Q: The target is a MarR family transcriptional regulator from Bradyrhizobium: MRAEHRLIFLLTVAYRRLQRAVEQETAAHDLTSAQAGVLFFLGRNDGALIGDVSQAVDIVPSAMSGLADRMERAGLVKRRRDGEDGRSQRLHLTAAGQELGKRAATRTRAINNRLMDGFSEAEIDVVSRWLTSLQEKFPKDKDG

The starting binder is a nanobody, numbered sequentially along its chain: EVQLVESGGGLVQAGGSLRLSCVASGIILSKKIMAWYRQPPGNERDWVATIQGDLIGYADSVKGRFTVSRDNAKNTLYLQMNSLEPEDTATYYCWDFRNDIWGQGTLVTVSS

Computed backbone of the complex, before any changes:
């Protein structure tokens, strides 16, 4: 049996199961996975351009605009105009957003630990490098 | 079906206190992101406070004067408003973040 040569199938199944697990954990804080992703990214990149946040959480700009609006209305993030340009906007965490992001991240840490269980640090480094490389091999749409 | 019903509004003198209630049905408040908003006459709705679990965030304009709390047994969100000023006059709403559902609001009038 050569199931090991079916990387597309293995990755697809793994992604679907992992996505469901992450969604269950973020829902414990009344967040979608995308909303939690924004808080996680800003936790390390506070004040990032909205376009960079959109890319990091892999959603289209129109969906990002609505998501940012909802989170700002909840008092979790704030928009700030970027410099003198006026057309670029940055997202900043509020104190509440920062704390909620930390709490949500704690719940997802257990998932990451399970992903690494049974594998050495060196093996995980190889997997991480391979997964990261897929973004170069399969870039986003030219206009997106 | 999610419904939110605010109550407790009324006329109060400046410096006074008032407690608003938001009774929820169709959801369980204990882990939901919920918010209080207010709409002054002729103006847009302004964020007042947000609660999730024991995490509470306040707008700067109300910090130290307003307190949010929740009674899980009654599935009710509270807004305790102290040291009220005429500028606090507004219709107050509770808001369910996930479902984007608003209550009908309760009017608070603060006289000078």
């Amino acid at each position: 049996m050569r199931a090991e040569h079916r990387l597309i199938f293995l990755l697809t199944v793994a992604y679907r199961r992992l996505q469901r697990a992450v969604e269950q954990e973020t829902a414990a804080h009344d967040l979608t996975s995308a909303q939690a992703g924004v808080l996680f990214f800003l936790g390390r990149n506070d004040g990032a351009l909205i376009g960079d946040v959109s890319q990091a959480v892999d959603i289209v700009p129109s969906a990002m605009s609505g998501l940012a609006d909802r989170m700002e209305r909840a008092g979790l993030v704030k928009r700030r105009r970027d410099g003198e340009d006026g057309r670029s906007q940055r997202l900043h965490l509020t104190a509440a957003g920062q704390e909620l992001g930390k709490r949500a991240a704690t719940r997802t840490r257990a998932i990451n630990n399970r992903l690494m269980d049974g594998f050495s640090e060196a093996e995980i480094d190889v997997v991480s490098r391979w997964l990261t490389s897929l973004q170069e091999k399969f870039p986003k749409d030219k206009d997106g | 079906e999610v419904q939110l019903v605010e109550s407790g509004g009324g006329l109060v003198q400046a410096g006074g206190s008032l407690r608003l209630s938001c009774v929820a049905s169709g959801i369980i408040l204990s882990k939901k992101i919920m918010a209080w908003y207010r709409q002054p006459p002729g103006n847009e709705r302004d964020w007042v406070a947000t609660i999730q679990g024991d995490l509470i965030g306040y707008a700067d304009s109300v910090k130290g004067r307003f307190t949010v709390s929740r009674d899980n047994a009654k599935n009710t969100l509270y807004l305790q408003m102290n040291s009220l000023e005429p500028e606090d006059t507004a219709t107050y709403y509770c808001w369910d973040f996930r479902n984007d559902i608003w209550g009908q609001g309760t009017l608070v009038t603060v006289s000078s």

Where do they meet?

A: The modelled site spans target helices bearing His29, Arg70, Arg73, Ala74, Glu99, Leu100 and Arg103, plus loop residues including Asp30 and Leu31. All three binder CDRs and some framework residues take part. Every structure and binding outcome here is a computational estimate, and none has been measured.

Q: In the binder's CDR2, Gln52 hydrogen-bonds to target His29 and rests against Leu100. What's the likely effect of Q52H?

A: Likely a large loss in binding. No reliable pose emerges. A rigid ring may be unable to reproduce glutamine's hydrogen bond.

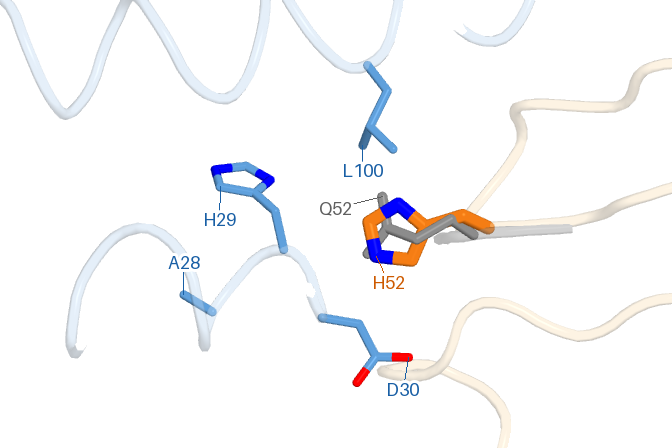
Q52H near target His29 and Leu100, with the old side chain gray, the new one orange and target residues blue. Dashes in these pictures mark polar contacts in a single prediction; some don't hold up in repeat predictions, and the text doesn't count them.

Q: Binder Asp54 forms a salt bridge with target Arg103. Does D54N render the binder less effective?

A: Yes, far less effective by prediction, with no dependable pose. Asparagine keeps the size but drops the charge, so the salt bridge probably matters.

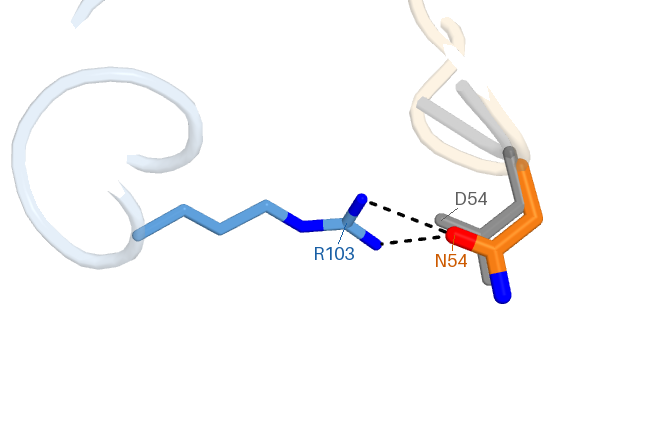
D54N beside target Arg103.

Q: Binder Lys31, in CDR1, only grazes target Ala28, His29 and Asp30. Is the K31N mutant an upgrade or a downgrade?

A: A predicted upgrade, and it becomes the parent sequence. Asn31 grazes the same residues, so the contacts don't explain the gain.

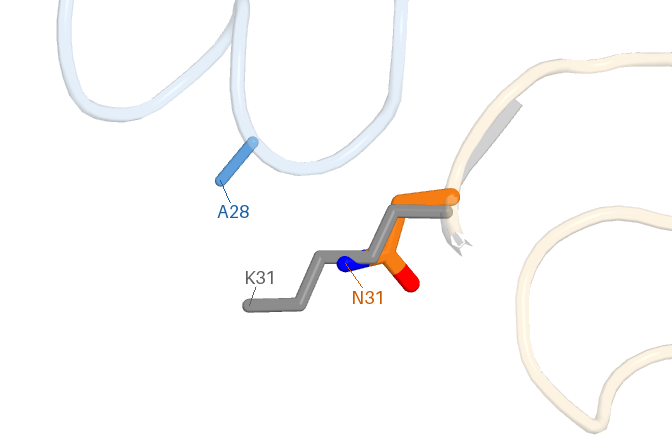
K31N beside target Ala28.

Q: Binder Ile33 lies against target Asp30 and Leu31, with a backbone hydrogen bond to Asp30, while binder Ile56 makes no lasting contact. Would I33A+I56T tighten or loosen the grip?

A: Loosen it greatly, the prediction says, leaving the pose uncertain. Alanine may leave a gap, but the two edits can't be judged separately.

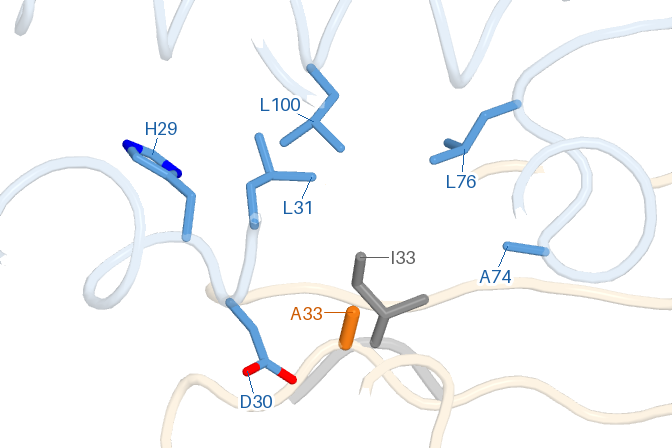
I33A near target Asp30 and Leu31.

Q: With Asn31 in place, binder Asp54 still pairs with target Arg103. Would you expect D54N to loosen this parent's hold?

A: Yes, the predicted hold loosens sharply, again without a reliable pose. The charge seems needed in both backgrounds.

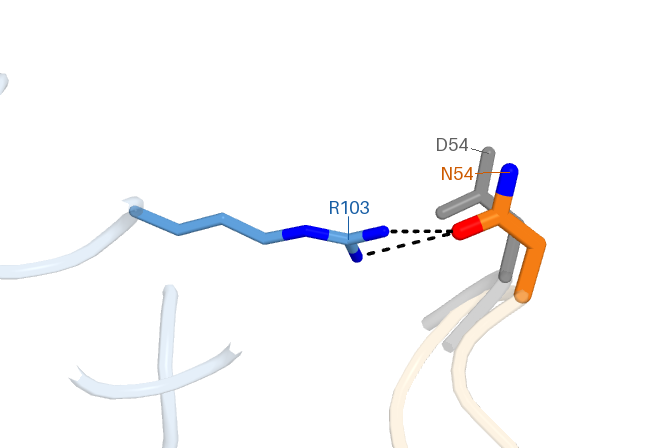
D54N and target Arg103.

Q: Binder Gln52 bonds to target His29 and touches Leu100, and binder Leu55 sits against target Glu99 and Leu100. Is Q52H+L55I a gain or a loss?

A: Seemingly a large loss in predicted binding. His52 touches both partners but lacks the hydrogen bond, and Ile55 additionally reaches target Ala96 and Arg103. Binder Lys32 and Ile33 lose their packing on target Asp30 and Leu31, respectively. Q52H fares badly alone too, so the effect of L55I is unclear.

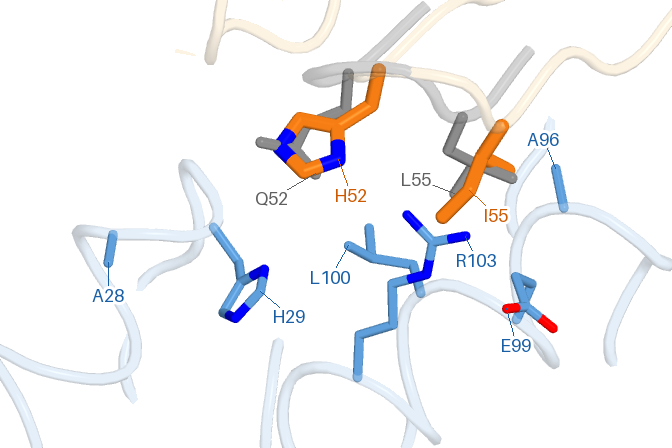
Q52H+L55I near target His29, Glu99 and Leu100.

Q: What's the likely effect of I33L, where the binder's isoleucine meets target Asp30 and Leu31?

A: Likely a loss in binding. Leu33 keeps its contacts with Asp30 but misses Leu31, and binder Thr50 stops packing against target Ala74. Isoleucine's branching near the backbone may suit this spot better.

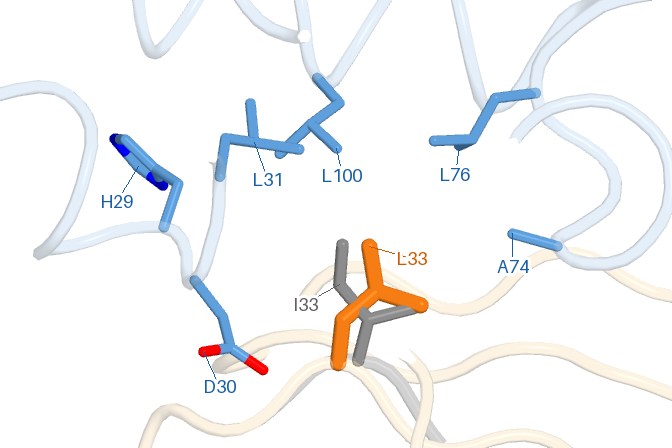
I33L near target Asp30, Leu31 and Ala74.

Q: Binder Gly53 has no stable contact, and binder Gly57 just brushes target Ala96. Does G53Q+G57A render the binder less effective?

A: No, it is predicted to be more effective, and both edits join the parent sequence. Gln53 skims target Ala28 and His29, while Ala57 still brushes Ala96. Such faint contacts explain little. Replacing glycines may steady CDR2, though neither edit can be credited individually.

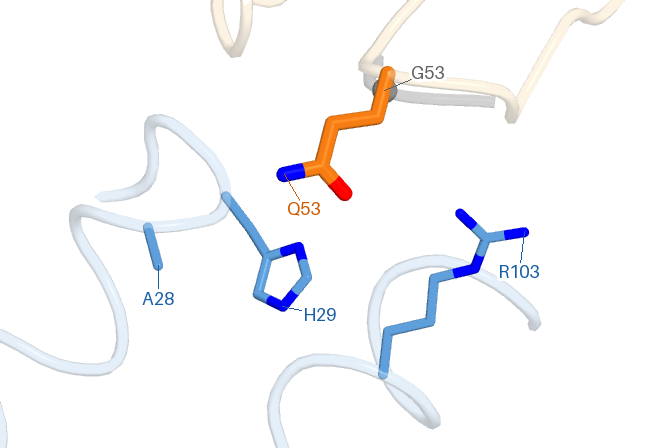
G53Q near target Ala28, His29 and Arg103.

Q: Binder Lys32 and Asp54 form salt bridges with target Asp30 and Arg103, respectively. Is K32V+D54Q an upgrade or a downgrade?

A: A steep predicted downgrade, with no trustworthy pose. Neither replacement can form a salt bridge. Neutralizing position 54 is costly alone, so the part played by K32V is unknown.

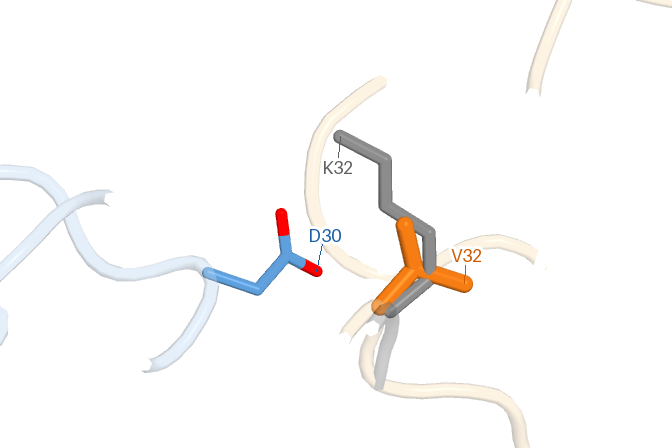
K32V beside target Asp30.

Q: In CDR3, binder Asp100 forms salt bridges with target Arg70 and Arg73. Would D100E tighten or loosen the grip?

A: Loosen it, by prediction. Glu100 keeps both bridges, but binder Phe97 and Arg98 lose their backbone hydrogen bonds to Arg70. The longer side chain may push the loop out of position.

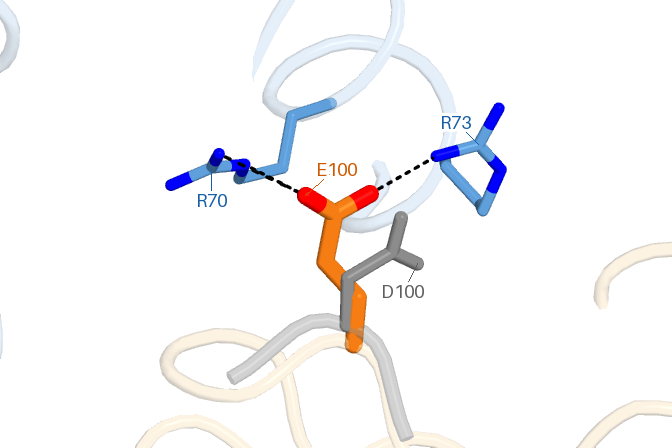
D100E with target Arg70 and Arg73.

Q: Binder Arg98 has a salt bridge to target Asp30 besides that backbone bond to Arg70. Would you expect R98K to loosen the hold?

A: No, the predicted hold is about the same, and the parent sequence stays. Lys98 keeps the backbone bond but loses the bridge, which suggests the bridge is dispensable. A hydrogen bond that the parent's Asn31 makes to the backbone of target Ala28 also disappears.

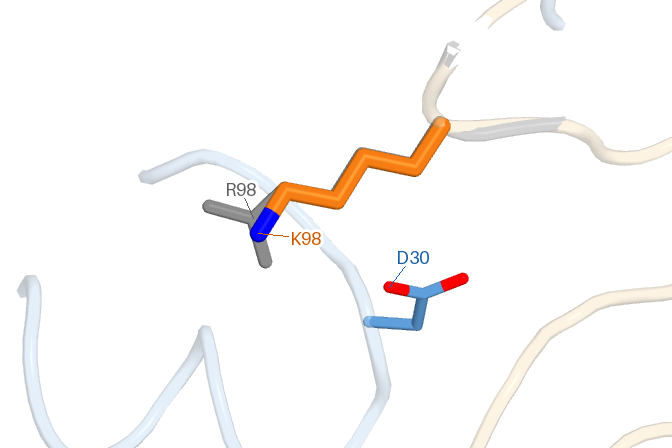
R98K beside target Asp30.

Q: Binder Phe97 nestles against target Gln35, Arg70, Met71 and Ala74. Is F97Y a gain or a loss?

A: Seemingly neither; the prediction is a wash, so Phe97 stays. Tyr97 adds a hydrogen bond to Gln35 but loses Met71, and binder Lys32 loses its bridge to target Asp30. These changes may offset each other.

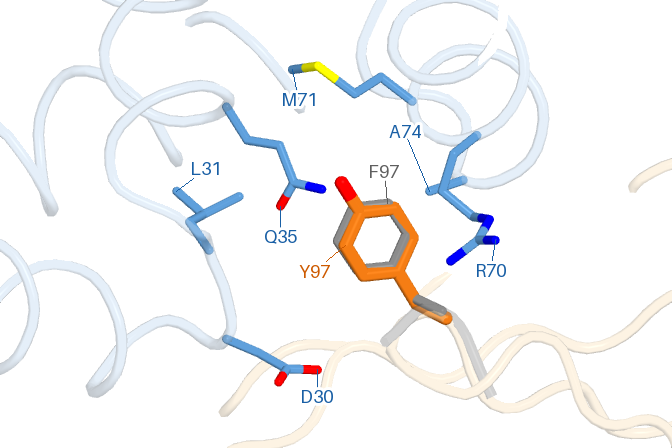
F97Y among target Gln35, Arg70, Met71 and Ala74.

Q: In this parent, Ile33 contacts target Asp30, and Leu55 contacts target Glu99 and Leu100. What's the likely effect of I33M+L55Y?

A: Likely a large loss in binding, with no convincing pose. Methionine lacks isoleucine's branch and tyrosine is bulkier than leucine, so either could spoil the fit.

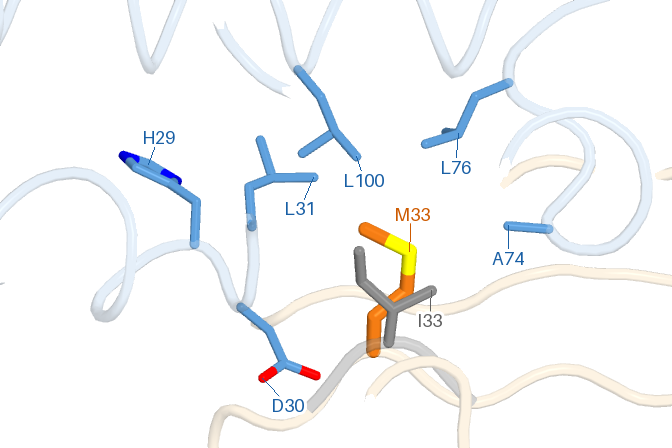
I33M near target Asp30 and Leu31.

Q: Does L55E, replacing that same leucine against target Glu99 and Leu100, render the binder less effective?

A: Yes, much less effective in the prediction, and the pose is unresolved. Glutamate probably sacrifices hydrophobic contact with Leu100 while bringing a negative charge near Glu99.

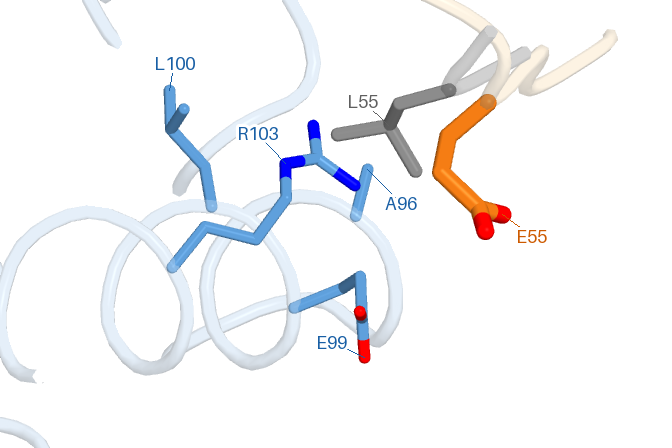
L55E near target Glu99, Leu100 and Arg103.

Q: Binder Leu55 rests on target Glu99 and Leu100, and binder Phe97 on target Gln35, Arg70, Met71 and Ala74. Is L55F+F97W an upgrade or a downgrade?

A: A major predicted downgrade, without a credible pose. Both side chains grow, so crowding is plausible at either position.

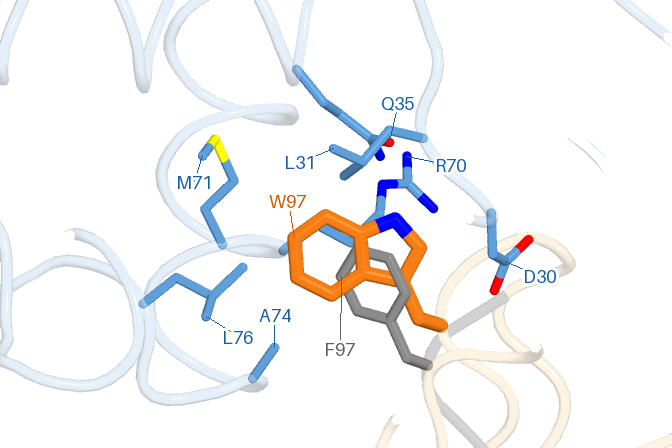
F97W among target Gln35, Arg70, Met71 and Ala74.

Q: Binder Asn31 hydrogen-bonds to the backbone of target Ala28, and binder Gln53 skims target Ala28 and His29. Would N31K+Q53E tighten or loosen the grip?

A: It is expected to loosen it. Lys31 merely grazes target Ala28 and Asp30, Glu53 barely reaches target Arg103, and binder Gln52 loses its bond to His29. The missing hydrogen bonds may be responsible. This fits the earlier preference for Asn31, though Q53E may contribute.

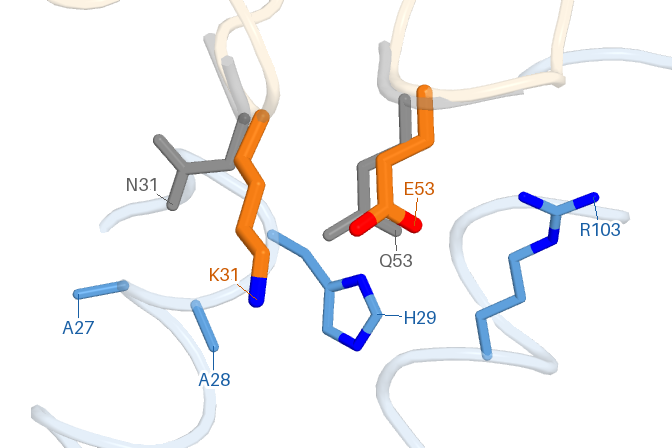
N31K+Q53E near target Ala28, His29 and Arg103.

Q: Which design comes out best overall?

A: The K31N+G53Q+G57A mutant, predicted to bind far better than the start, with moderate confidence in its modelled interface: EVQLVESGGGLVQAGGSLRLSCVASGIILSNKIMAWYRQPPGNERDWVATIQQDLIAYADSVKGRFTVSRDNAKNTLYLQMNSLEPEDTATYYCWDFRNDIWGQGTLVTVSS

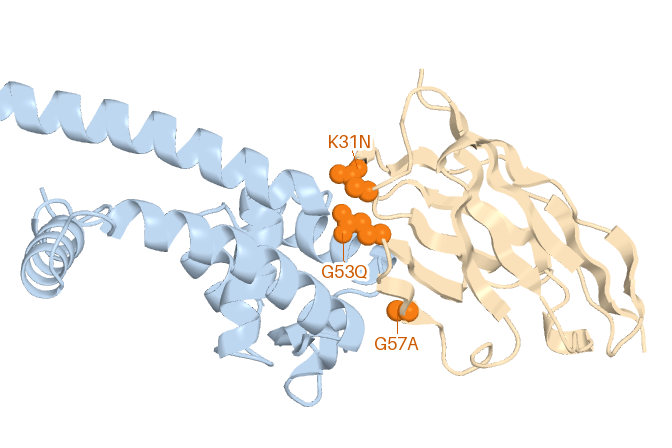
The whole final complex, with the target pale blue, the binder pale orange and side chains that differ from the start as orange spheres.

Q: What does this target want from a binder?

A: In CDR2, the predictions favor a negative charge at 54 for target Arg103, glutamine at 52 to bond with target His29, and leucine at 55 against target Leu100. In CDR1, they favor isoleucine at 33, beside Lys32 and its bridge to target Asp30. In CDR3, they favor the short acid Asp100 for target Arg70 and Arg73, with phenylalanine or tyrosine at 97 and arginine or lysine at 98. Binder Tyr37, Trp47, Thr50, Trp95 and Trp102 also contact the target stretch from Arg70 to Gly75, but their tolerance for edits is unexplored.

The predicted gains come at the rim, from Asn31 and from Gln53 together with Ala57. The predictions argue against neutralizing 54, putting histidine at 52 or an acid at 55, and even modest reshaping at 33 or 100. Larger rings at 55, and tryptophan at 97, also look risky, though that evidence comes only from paired edits.